Mutating a minibinder against an ArsR family regulator

The target was a DNA-binding transcriptional regulator of the ArsR family, from Planctomycetia.

Target sequence: MPPTSSKASAAPKAPKASSKASPPPRPSAEIRRVADLLKQVSDPTRLQVLMLLSENERNVSELCTELGTQSQPAVSHHLSLLRHGRLIEPRRSGKHNFYGLTEAGRELAAVVHTVIG

Starting binder sequence: SVSEQIADVLERMFEKFAELMQKAEDGADPEDVIAALKRSMMGFAKELGAIYKSTDDPKEKRAAVDAGVVVYLYMEPQVEKLR

Here is the predicted structure of the unmutated complex.
């Protein structure tokens, strides 16, 4: 997927030179990386999971109950994507894994809370 | 328009983060630059919040939220480079 014309800015170039230089351009590789990471959190259900976990740790069963419309395998898939993105981490408690936010997850949740207000 | 306001926030974010990373290359303390990146991110999030509140269109509200996520996702690798 090429970048859209609306956000493809002029002449970006991002070589890491050893000497000082003019401000680096916005590199297309960084934009692609951001777009790929956005896919991990842009799903409305996955964002809801993140926001629920910002309130309290929860296990899969609790998340399924609170989301209401998602199967347990679907919720587990969302959790694995968030975990791969390092936004959540499991904590074993008894026979269940409870999930909470990492420092990165808390920072992202704070941004979302600030936007929604 | 709301989409133009969001685009303006993101353009200023790109410019601000590039400026801050240049300061680190010029010898500024990495911890100070990290703090400035995070403060700037939260400032941009507040601007997006004002845009979010300015519209009743659900698509425009969602675009403001998505832009906030982009701000975070663009900032995070910059912070990692400084660590």
């Amino acid at each position: 997927m090429p970048p859209t014309s609306s956000k493809a800015s002029a002449a970006p170039k991002a070589p890491k030179a050893s000497s000082k230089a003019s401000p680096p351009p916005r590199p297309s590789a960084e934009i692609r990386r951001v777009a790929d990471l956005l896919k991990q959190v842009s799903d409305p259900t996955r964002l809801q999971v993140l926001m629920l976990l910002s309130e309290n740790e929860r296990n899969v069963s609790e998340l399924c109950t609170e989301l209401g419309t998602q199967s347990q395998p679907a919720v587990s898939h969302h959790l694995s994507l968030l975990r791969h993105g390092r936004l959540i981490e499991p904590r074993r408690s008894g026979k269940h894994n409870f999930y909470g936010l990492t420092e990165a997850g808390r920072e992202l949740a704070a941004v979302v809370h600030t936007v929604i207000g | 328009s709301v989409s133009e306001q969001i685009a303006d926030v993101l353009e200023r974010m790109f410019e601000k983060f590039a400026e801050l990373m240049q300061k680190a290359e010029d010898g500024a303390d990495p911890e100070d630059v990290i703090a400035a990146l995070k403060r700037s991110m939260m400032g941009f999030a507040k601007e997006l919040g004002a845009i979010y509140k300015s519209t009743d269109d659900p698509k425009e509200k969602r675009a403001a939220v998505d832009a906030g996520v982009v701000v975070y996702l663009y900032m995070e690798p910059q912070v990692e480079k400084l660590r």

All structures and effects on binding described here were computed predictions, not measurements.

The first mutant, with methionine in place of Gln22 and tyrosine in place of Val69, was predicted to bind less tightly than the starting design. Binder position 22 made no lasting contact with either side chain. Val69, on the binder's third helix, had rested against target Leu38 and Leu108, and the tyrosine kept Leu108 but exchanged Leu38 for Leu47. A hydrogen bond to target Ser42 also passed from binder Arg62 to Asp66. The ring may have been too bulky among these leucines, although its effect was not isolated. The starting sequence remained the working design.

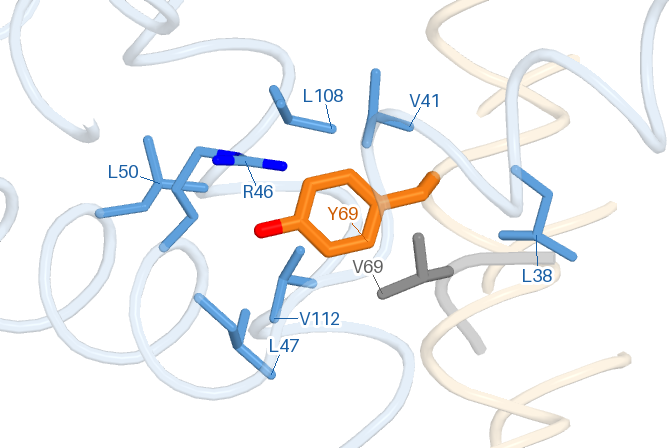
Tyrosine (orange) in place of binder Val69 (gray), with target residues in blue, including Leu38, Leu47 and Leu108. Throughout, dashed lines are the polar contacts of just the one model drawn; only those that persist from model to model count as bonds in the text.

Isoleucine in place of Leu10, together with aspartate in place of Phe14, was likely a wash for predicted binding. On the binder's first helix, Leu10 had only grazed target Lys7, while Phe14 had lain against target Arg26. Neither replacement held a steady contact, which suggested that these interactions had contributed little. The mutations were not kept.

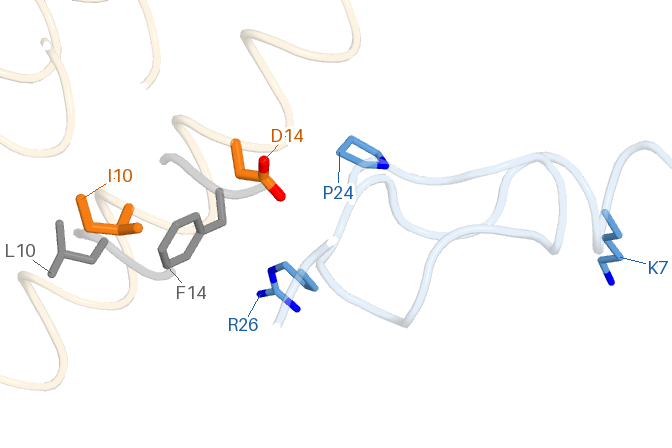
Isoleucine in place of binder Leu10 and aspartate in place of Phe14, with target Lys7, Pro24 and Arg26.

The binder next received glutamate in place of Arg62 and phenylalanine in place of Tyr72, and its computed affinity held steady. The arginine's hydrogen bond to the backbone of target Ser42 was lost, and the glutamate merely brushed target Pro44. Phenylalanine, lacking a hydroxyl, gave up a hydrogen bond to the backbone of target Ala104, but its ring still lay against Ala104, Glu107 and Leu108. Neither bond appeared essential, and the working design was unchanged.

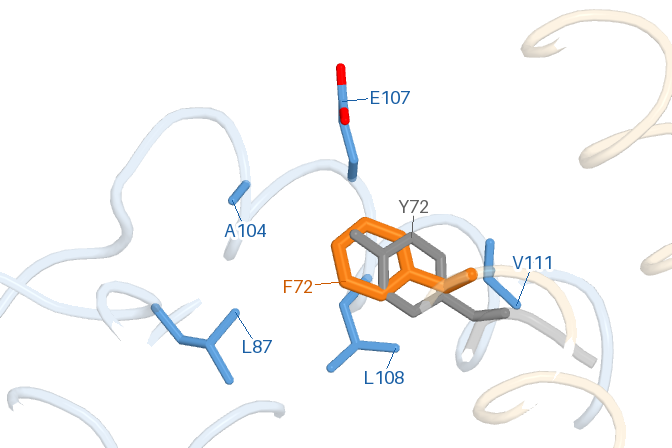
Phenylalanine in place of binder Tyr72, with target residues including Ala104, Glu107 and Leu108.

A mutant with phenylalanine in place of Tyr72 and glutamine in place of Glu76 was built from the working design, and it was predicted to be the stronger binder. The ring again lost its hydrogen bond and kept its neighbors, but now also reached target Leu87, a suitable nonpolar partner. Binder position 76 traded a faint contact with target Arg33 for one with Ala104, and binder Arg83 gained a salt bridge to target Glu103. Because Phe72 had brought no gain alongside Glu62, it could not be given sole credit. Both mutations entered the working design.

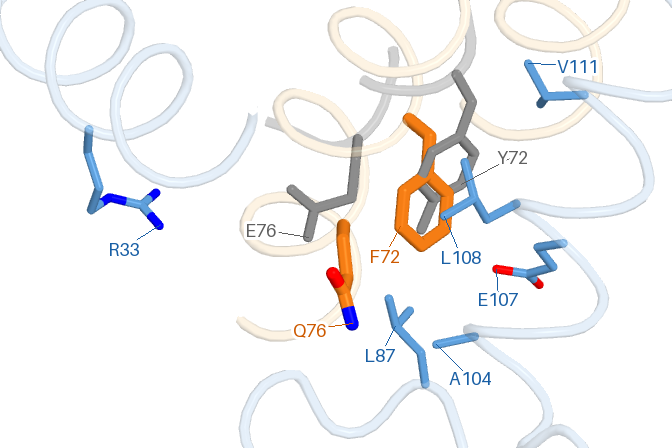
Phenylalanine in place of binder Tyr72 and glutamine in place of Glu76, with target residues including Arg33, Leu87 and Ala104.

With tyrosine in place of Gly49 and methionine in place of Val69, predicted affinity fell sharply. Gly49, on the binder's second helix, had scarcely met target Thr114 and Val115, whereas tyrosine pressed against Val115, Ile116 and Gly117. Methionine kept target Leu38 and Leu108, lost Val41, and added Ser42, Leu47 and Val112. Binder Ala45 meanwhile parted from target Val111, so the added bulk may have disturbed the neighboring fit despite the new contacts. Both mutations were discarded.

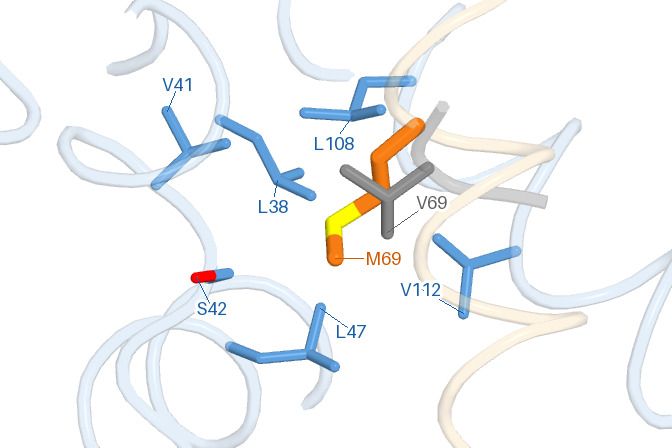
Methionine in place of binder Val69, with target Leu38, Val41, Ser42, Leu47, Leu108 and Val112.

Taken alone, aspartate in place of Leu73 was predicted to make binding far weaker. The leucine had nestled against target Val34, Leu37 and Leu38. Aspartate instead formed a salt bridge with target Arg46, the binder shifted, and its Val69 lost touch with target Leu38. A charged group is costly to bury among nonpolar side chains, and the new salt bridge apparently could not make up for the lost packing. Leu73 was retained.

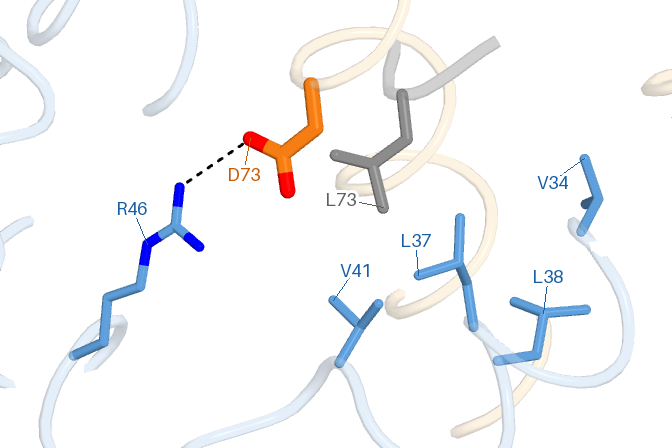
Aspartate in place of binder Leu73, with target Val34, Leu37, Leu38, Val41 and Arg46.

Tyrosine in place of both Lys38 and Val70 was a predicted setback. Binder Lys38 had formed salt bridges with target Glu103 and Glu107, whereas the neutral tyrosine lay against Glu107 and offered it a hydrogen bond. At binder position 70, tyrosine kept target Val34 but lost Leu38. Other contacts disappeared too, including that of binder Phe72 with target Leu87. Lost charge pairing, an oversized ring or both could have been responsible, and neither mutation was kept.

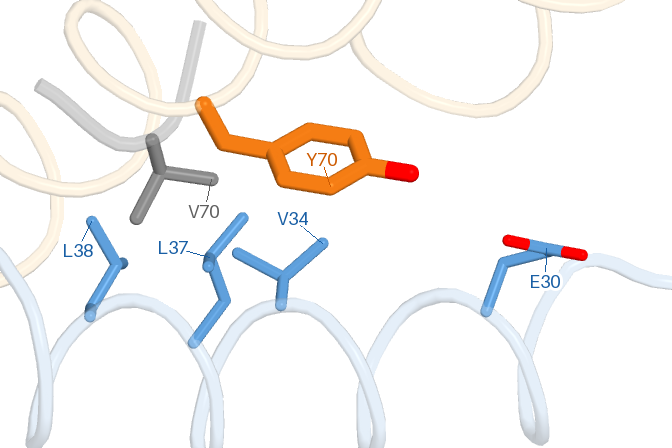
Tyrosine in place of binder Val70, with target Glu30, Val34, Leu37 and Leu38.

The binder was then modified with lysine in place of Arg62 and isoleucine in place of Val69, and its modelled affinity rose. Lysine lost the arginine's backbone hydrogen bond to target Ser42 and only skimmed that residue. Isoleucine preserved the valine's contacts with target Leu38, Val41 and Leu108 while adding Ser42 and Leu47. Branched like valine but one carbon larger, it plausibly filled this site better than a broad tyrosine or a long methionine, though it was not tested alone. Both mutations were carried forward.

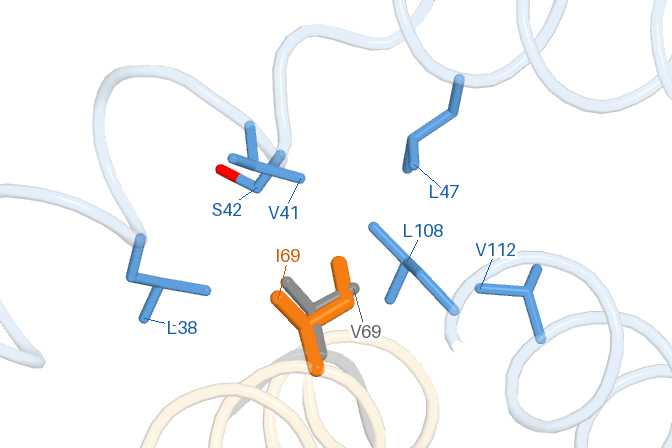
Isoleucine in place of binder Val69, with target residues including Leu38, Val41, Ser42 and Leu47.

Built from this working design, a mutant with leucine in place of Tyr74 was predicted to bind neither more nor less strongly. The tyrosine had leaned on target Glu30 and Val34, and leucine reached only Val34. An aromatic ring therefore seemed unnecessary here, but with no gain from the mutation, Tyr74 stayed.

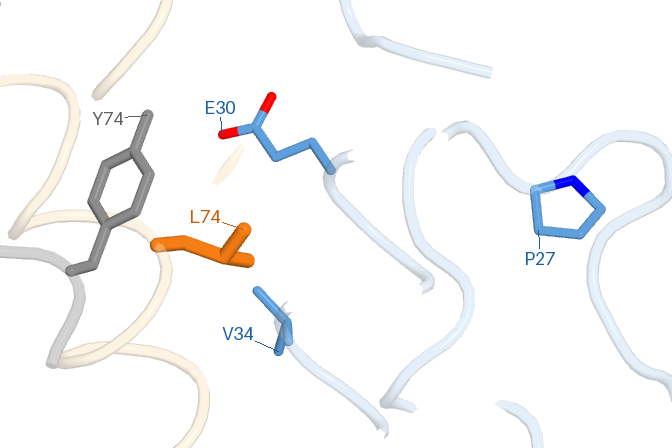
Leucine in place of binder Tyr74, with target Pro27, Glu30 and Val34.

With glutamine in place of Ala45 and alanine in place of Ile69, expected affinity dropped steeply. Binder Ala45 had sat against target Val111 and Thr114, and Ile69 had occupied the site lined by target Leu38, Val41, Ser42, Leu47 and Leu108. The mutant could not be placed reliably on the target, so its contacts were unknown. Glutamine may have crowded a close approach, or alanine may have left a hollow. The pair was rejected.

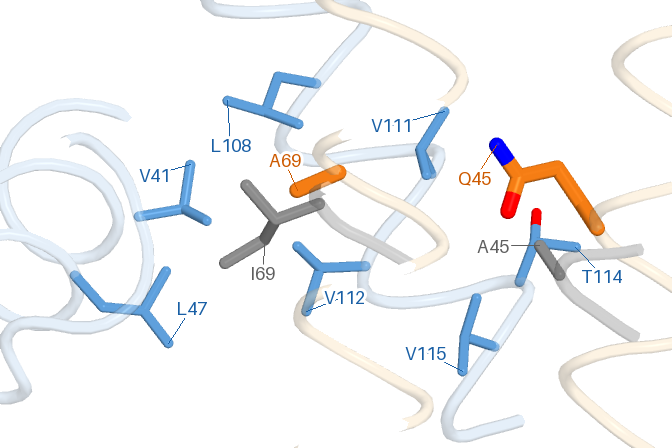
Glutamine in place of binder Ala45 and alanine in place of Ile69, with target residues including Val41, Leu47, Val111 and Thr114.

On its own, isoleucine in place of Leu48 gave a mutant expected to bind about as tightly as the working design. Both side chains met target Val115, which seemed to accept either shape of nonpolar partner. Leu48 was left in the binder.

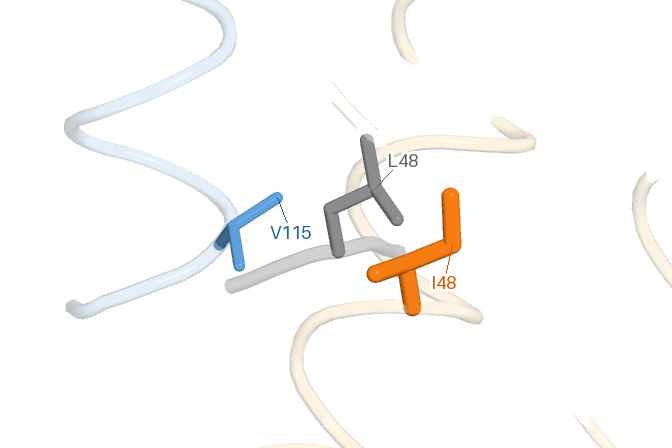
Isoleucine in place of binder Leu48, with target Val115.

Isoleucine in place of Pro77 was likely an improvement in predicted binding. Proline had hardly reached target Glu30, whereas isoleucine settled against both Glu30 and Arg33, whose side chains offer nonpolar carbon beneath their charged tips. Binder Tyr74 switched from packing to hydrogen bonding with target Glu30, and binder Glu80 gained a salt bridge to target Arg33. Since proline cannot donate a backbone hydrogen bond, its removal may also have steadied the third helix. Ile77 joined the working design.

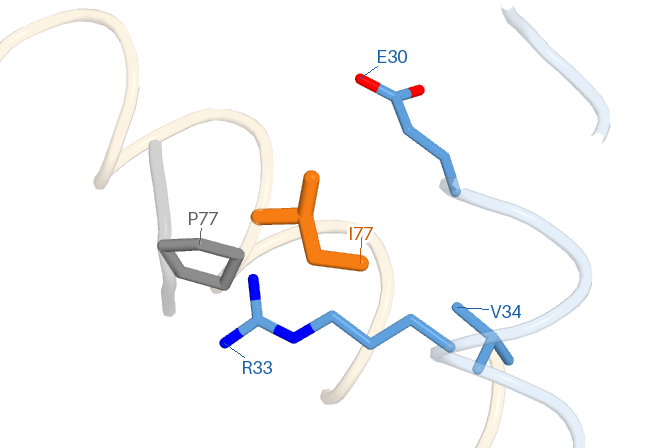
Isoleucine in place of binder Pro77, with target Glu30, Arg33 and Val34.

The next mutant carried alanine in place of Met75 and proline in place of Ile77, and its computed affinity fell. Binder Met75 had made only glancing contact with target Glu107, and alanine made no steady contact. Proline gave up the packing against target Glu30 and Arg33, the binder moved, and its Glu80 and Lys81 lost their salt bridges to Arg33 and Glu30, respectively. Read with the preceding mutant, this pointed to proline as the likelier cause. The working design stood.

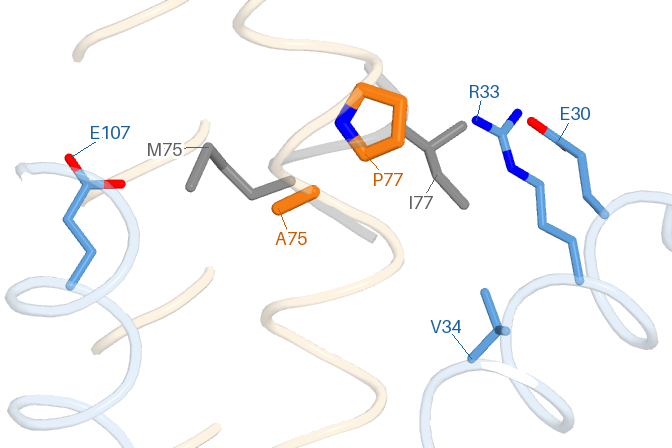
Alanine in place of binder Met75 and proline in place of Ile77, with target Glu30, Arg33, Val34 and Glu107.

A mutant with glutamine in place of Tyr52 was modelled as neither a stronger nor a weaker binder. The tyrosine had covered target Val115 and Ile116, while glutamine kept only Val115. The binder shifted and its Phe14 met target Ile31, perhaps offsetting the loss. The mutation was not adopted.

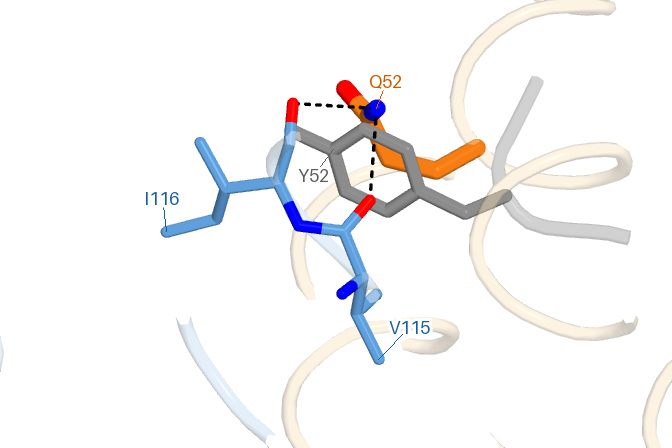
Glutamine in place of binder Tyr52, with target Val115 and Ile116.

With tyrosine in place of both Asp66 and Ile77, predicted affinity fell a long way. Binder Asp66 had rested on target Leu38, whereas Tyr66 lay against target Ser42 and hydrogen bonded to its backbone. Tyr77 still met target Glu30 and Arg33. However, the binder changed position, its Ile69 losing target Val41 and Ser42 and its Leu73 losing target Val34. One or both rings may have levered the third helix out of its close fit, and both were discarded.

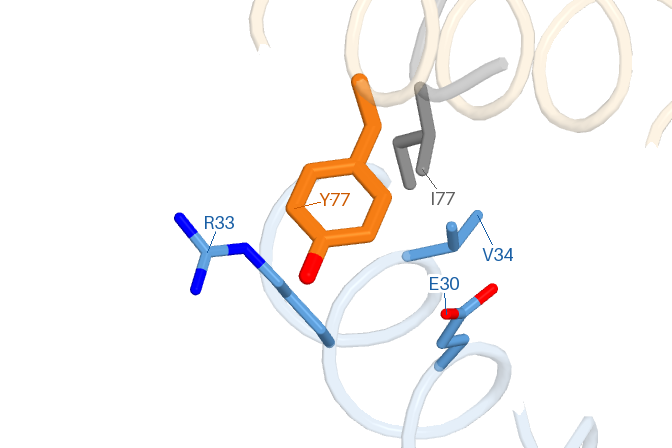
Tyrosine in place of binder Ile77, with target Glu30, Arg33 and Val34.

Taken together, tyrosine in place of Met75 and aspartate in place of Glu80 were predicted to leave binding about as tight as before. Tyrosine turned a marginal contact with target Glu107 into packing and a hydrogen bond. The shorter aspartate lost the salt bridge to target Arg33, and the binder settled differently. Gain and loss may have cancelled, or both may have mattered little. Neither mutation was retained.

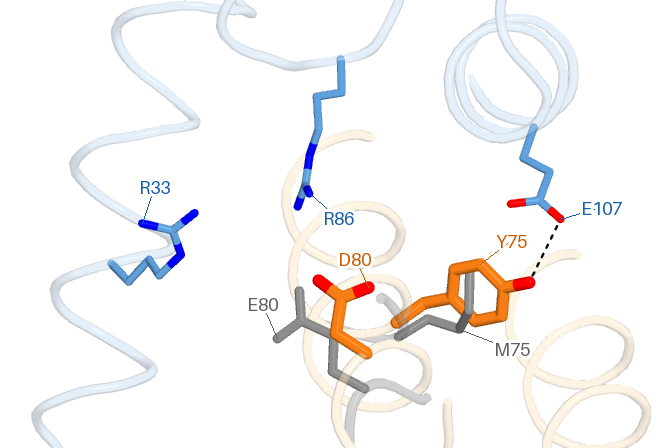
Tyrosine in place of binder Met75 and aspartate in place of Glu80, with target Arg33, Arg86 and Glu107.

Valine in place of Ala64 was a predicted wash. Both residues only grazed target Val115, so the larger side chain apparently found little extra surface to cover. Binder Tyr74 regained its packing against target Glu30 without evident benefit, and the working design kept Ala64.

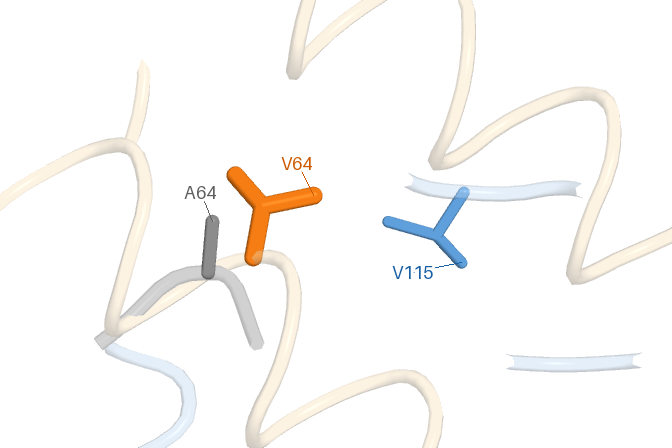
Valine in place of binder Ala64, with target Val115.

The binder was given leucine in place of Ala18 and histidine in place of Lys46, and its modelled affinity held steady. Binder position 18 had no lasting contact before or after. Histidine lay against target Thr114 as lysine had, despite a shift in the binder's placement, suggesting that this contact did not depend on lysine's charge. Neither mutation was carried forward.

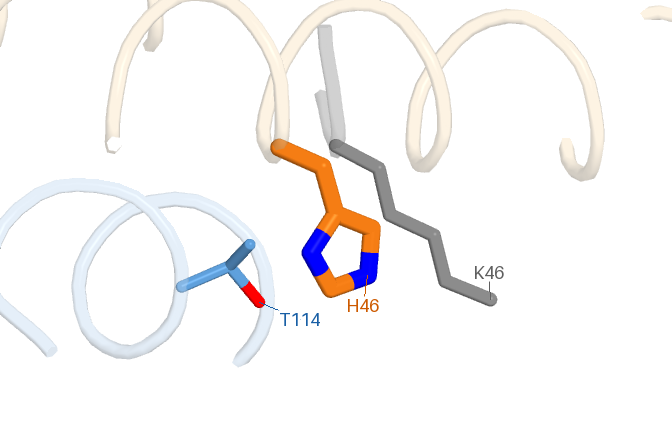
Histidine in place of binder Lys46, with target Thr114.

The best design overall thus had lysine in place of Arg62, isoleucine in place of Val69, phenylalanine in place of Tyr72, glutamine in place of Glu76 and isoleucine in place of Pro77, all on the third helix. It was predicted to bind far better than the starting design, and its interface was modelled with confidence.

Final binder sequence: SVSEQIADVLERMFEKFAELMQKAEDGADPEDVIAALKRSMMGFAKELGAIYKSTDDPKEKKAAVDAGIVVFLYMQIQVEKLR

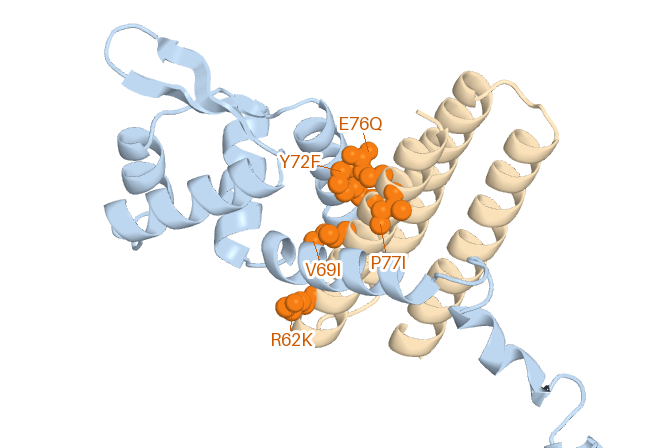
The final complex, with the target in pale blue, the binder in pale orange and side chains that differ from the start as orange spheres.

The predictions favored a binder whose third helix laid closely fitting nonpolar side chains along the target. Isoleucine at binder position 69 faced target Leu38, Val41, Ser42 and Leu47, valine at 70 met target Val34 and Leu38, and leucine at 73 covered target Val34, Leu37 and Leu38. Phenylalanine at 72 lay among target Leu87, Ala104, Glu107 and Leu108, and isoleucine at 77 reached target Glu30 and Arg33. The evidence was clearest at positions 73 and 77, where single mutations changed the outcome.

On the second helix, the favored design kept Met41, Met42, a small Ala45 and an aliphatic residue at 48 against the target stretch from Ala110 to Val115. Complementary charges bordered this surface, pairing binder Lys38, Glu80 and Lys81 with target Glu107, Arg33 and Glu30, respectively. Binder positions 10, 14, 46, 52, 64 and 74 tolerated the replacements tried.

The predictions argued against aspartate at binder position 73 and proline at 77. Less certainly, because the mutations came in pairs, they disfavored tyrosine, methionine or alanine at 69, glutamine at 45, and tyrosine at 38, 49, 66, 70 or 77. Modest nonpolar additions that preserved the surrounding fit fared better than large side chains that gained contacts while their neighbors lost them.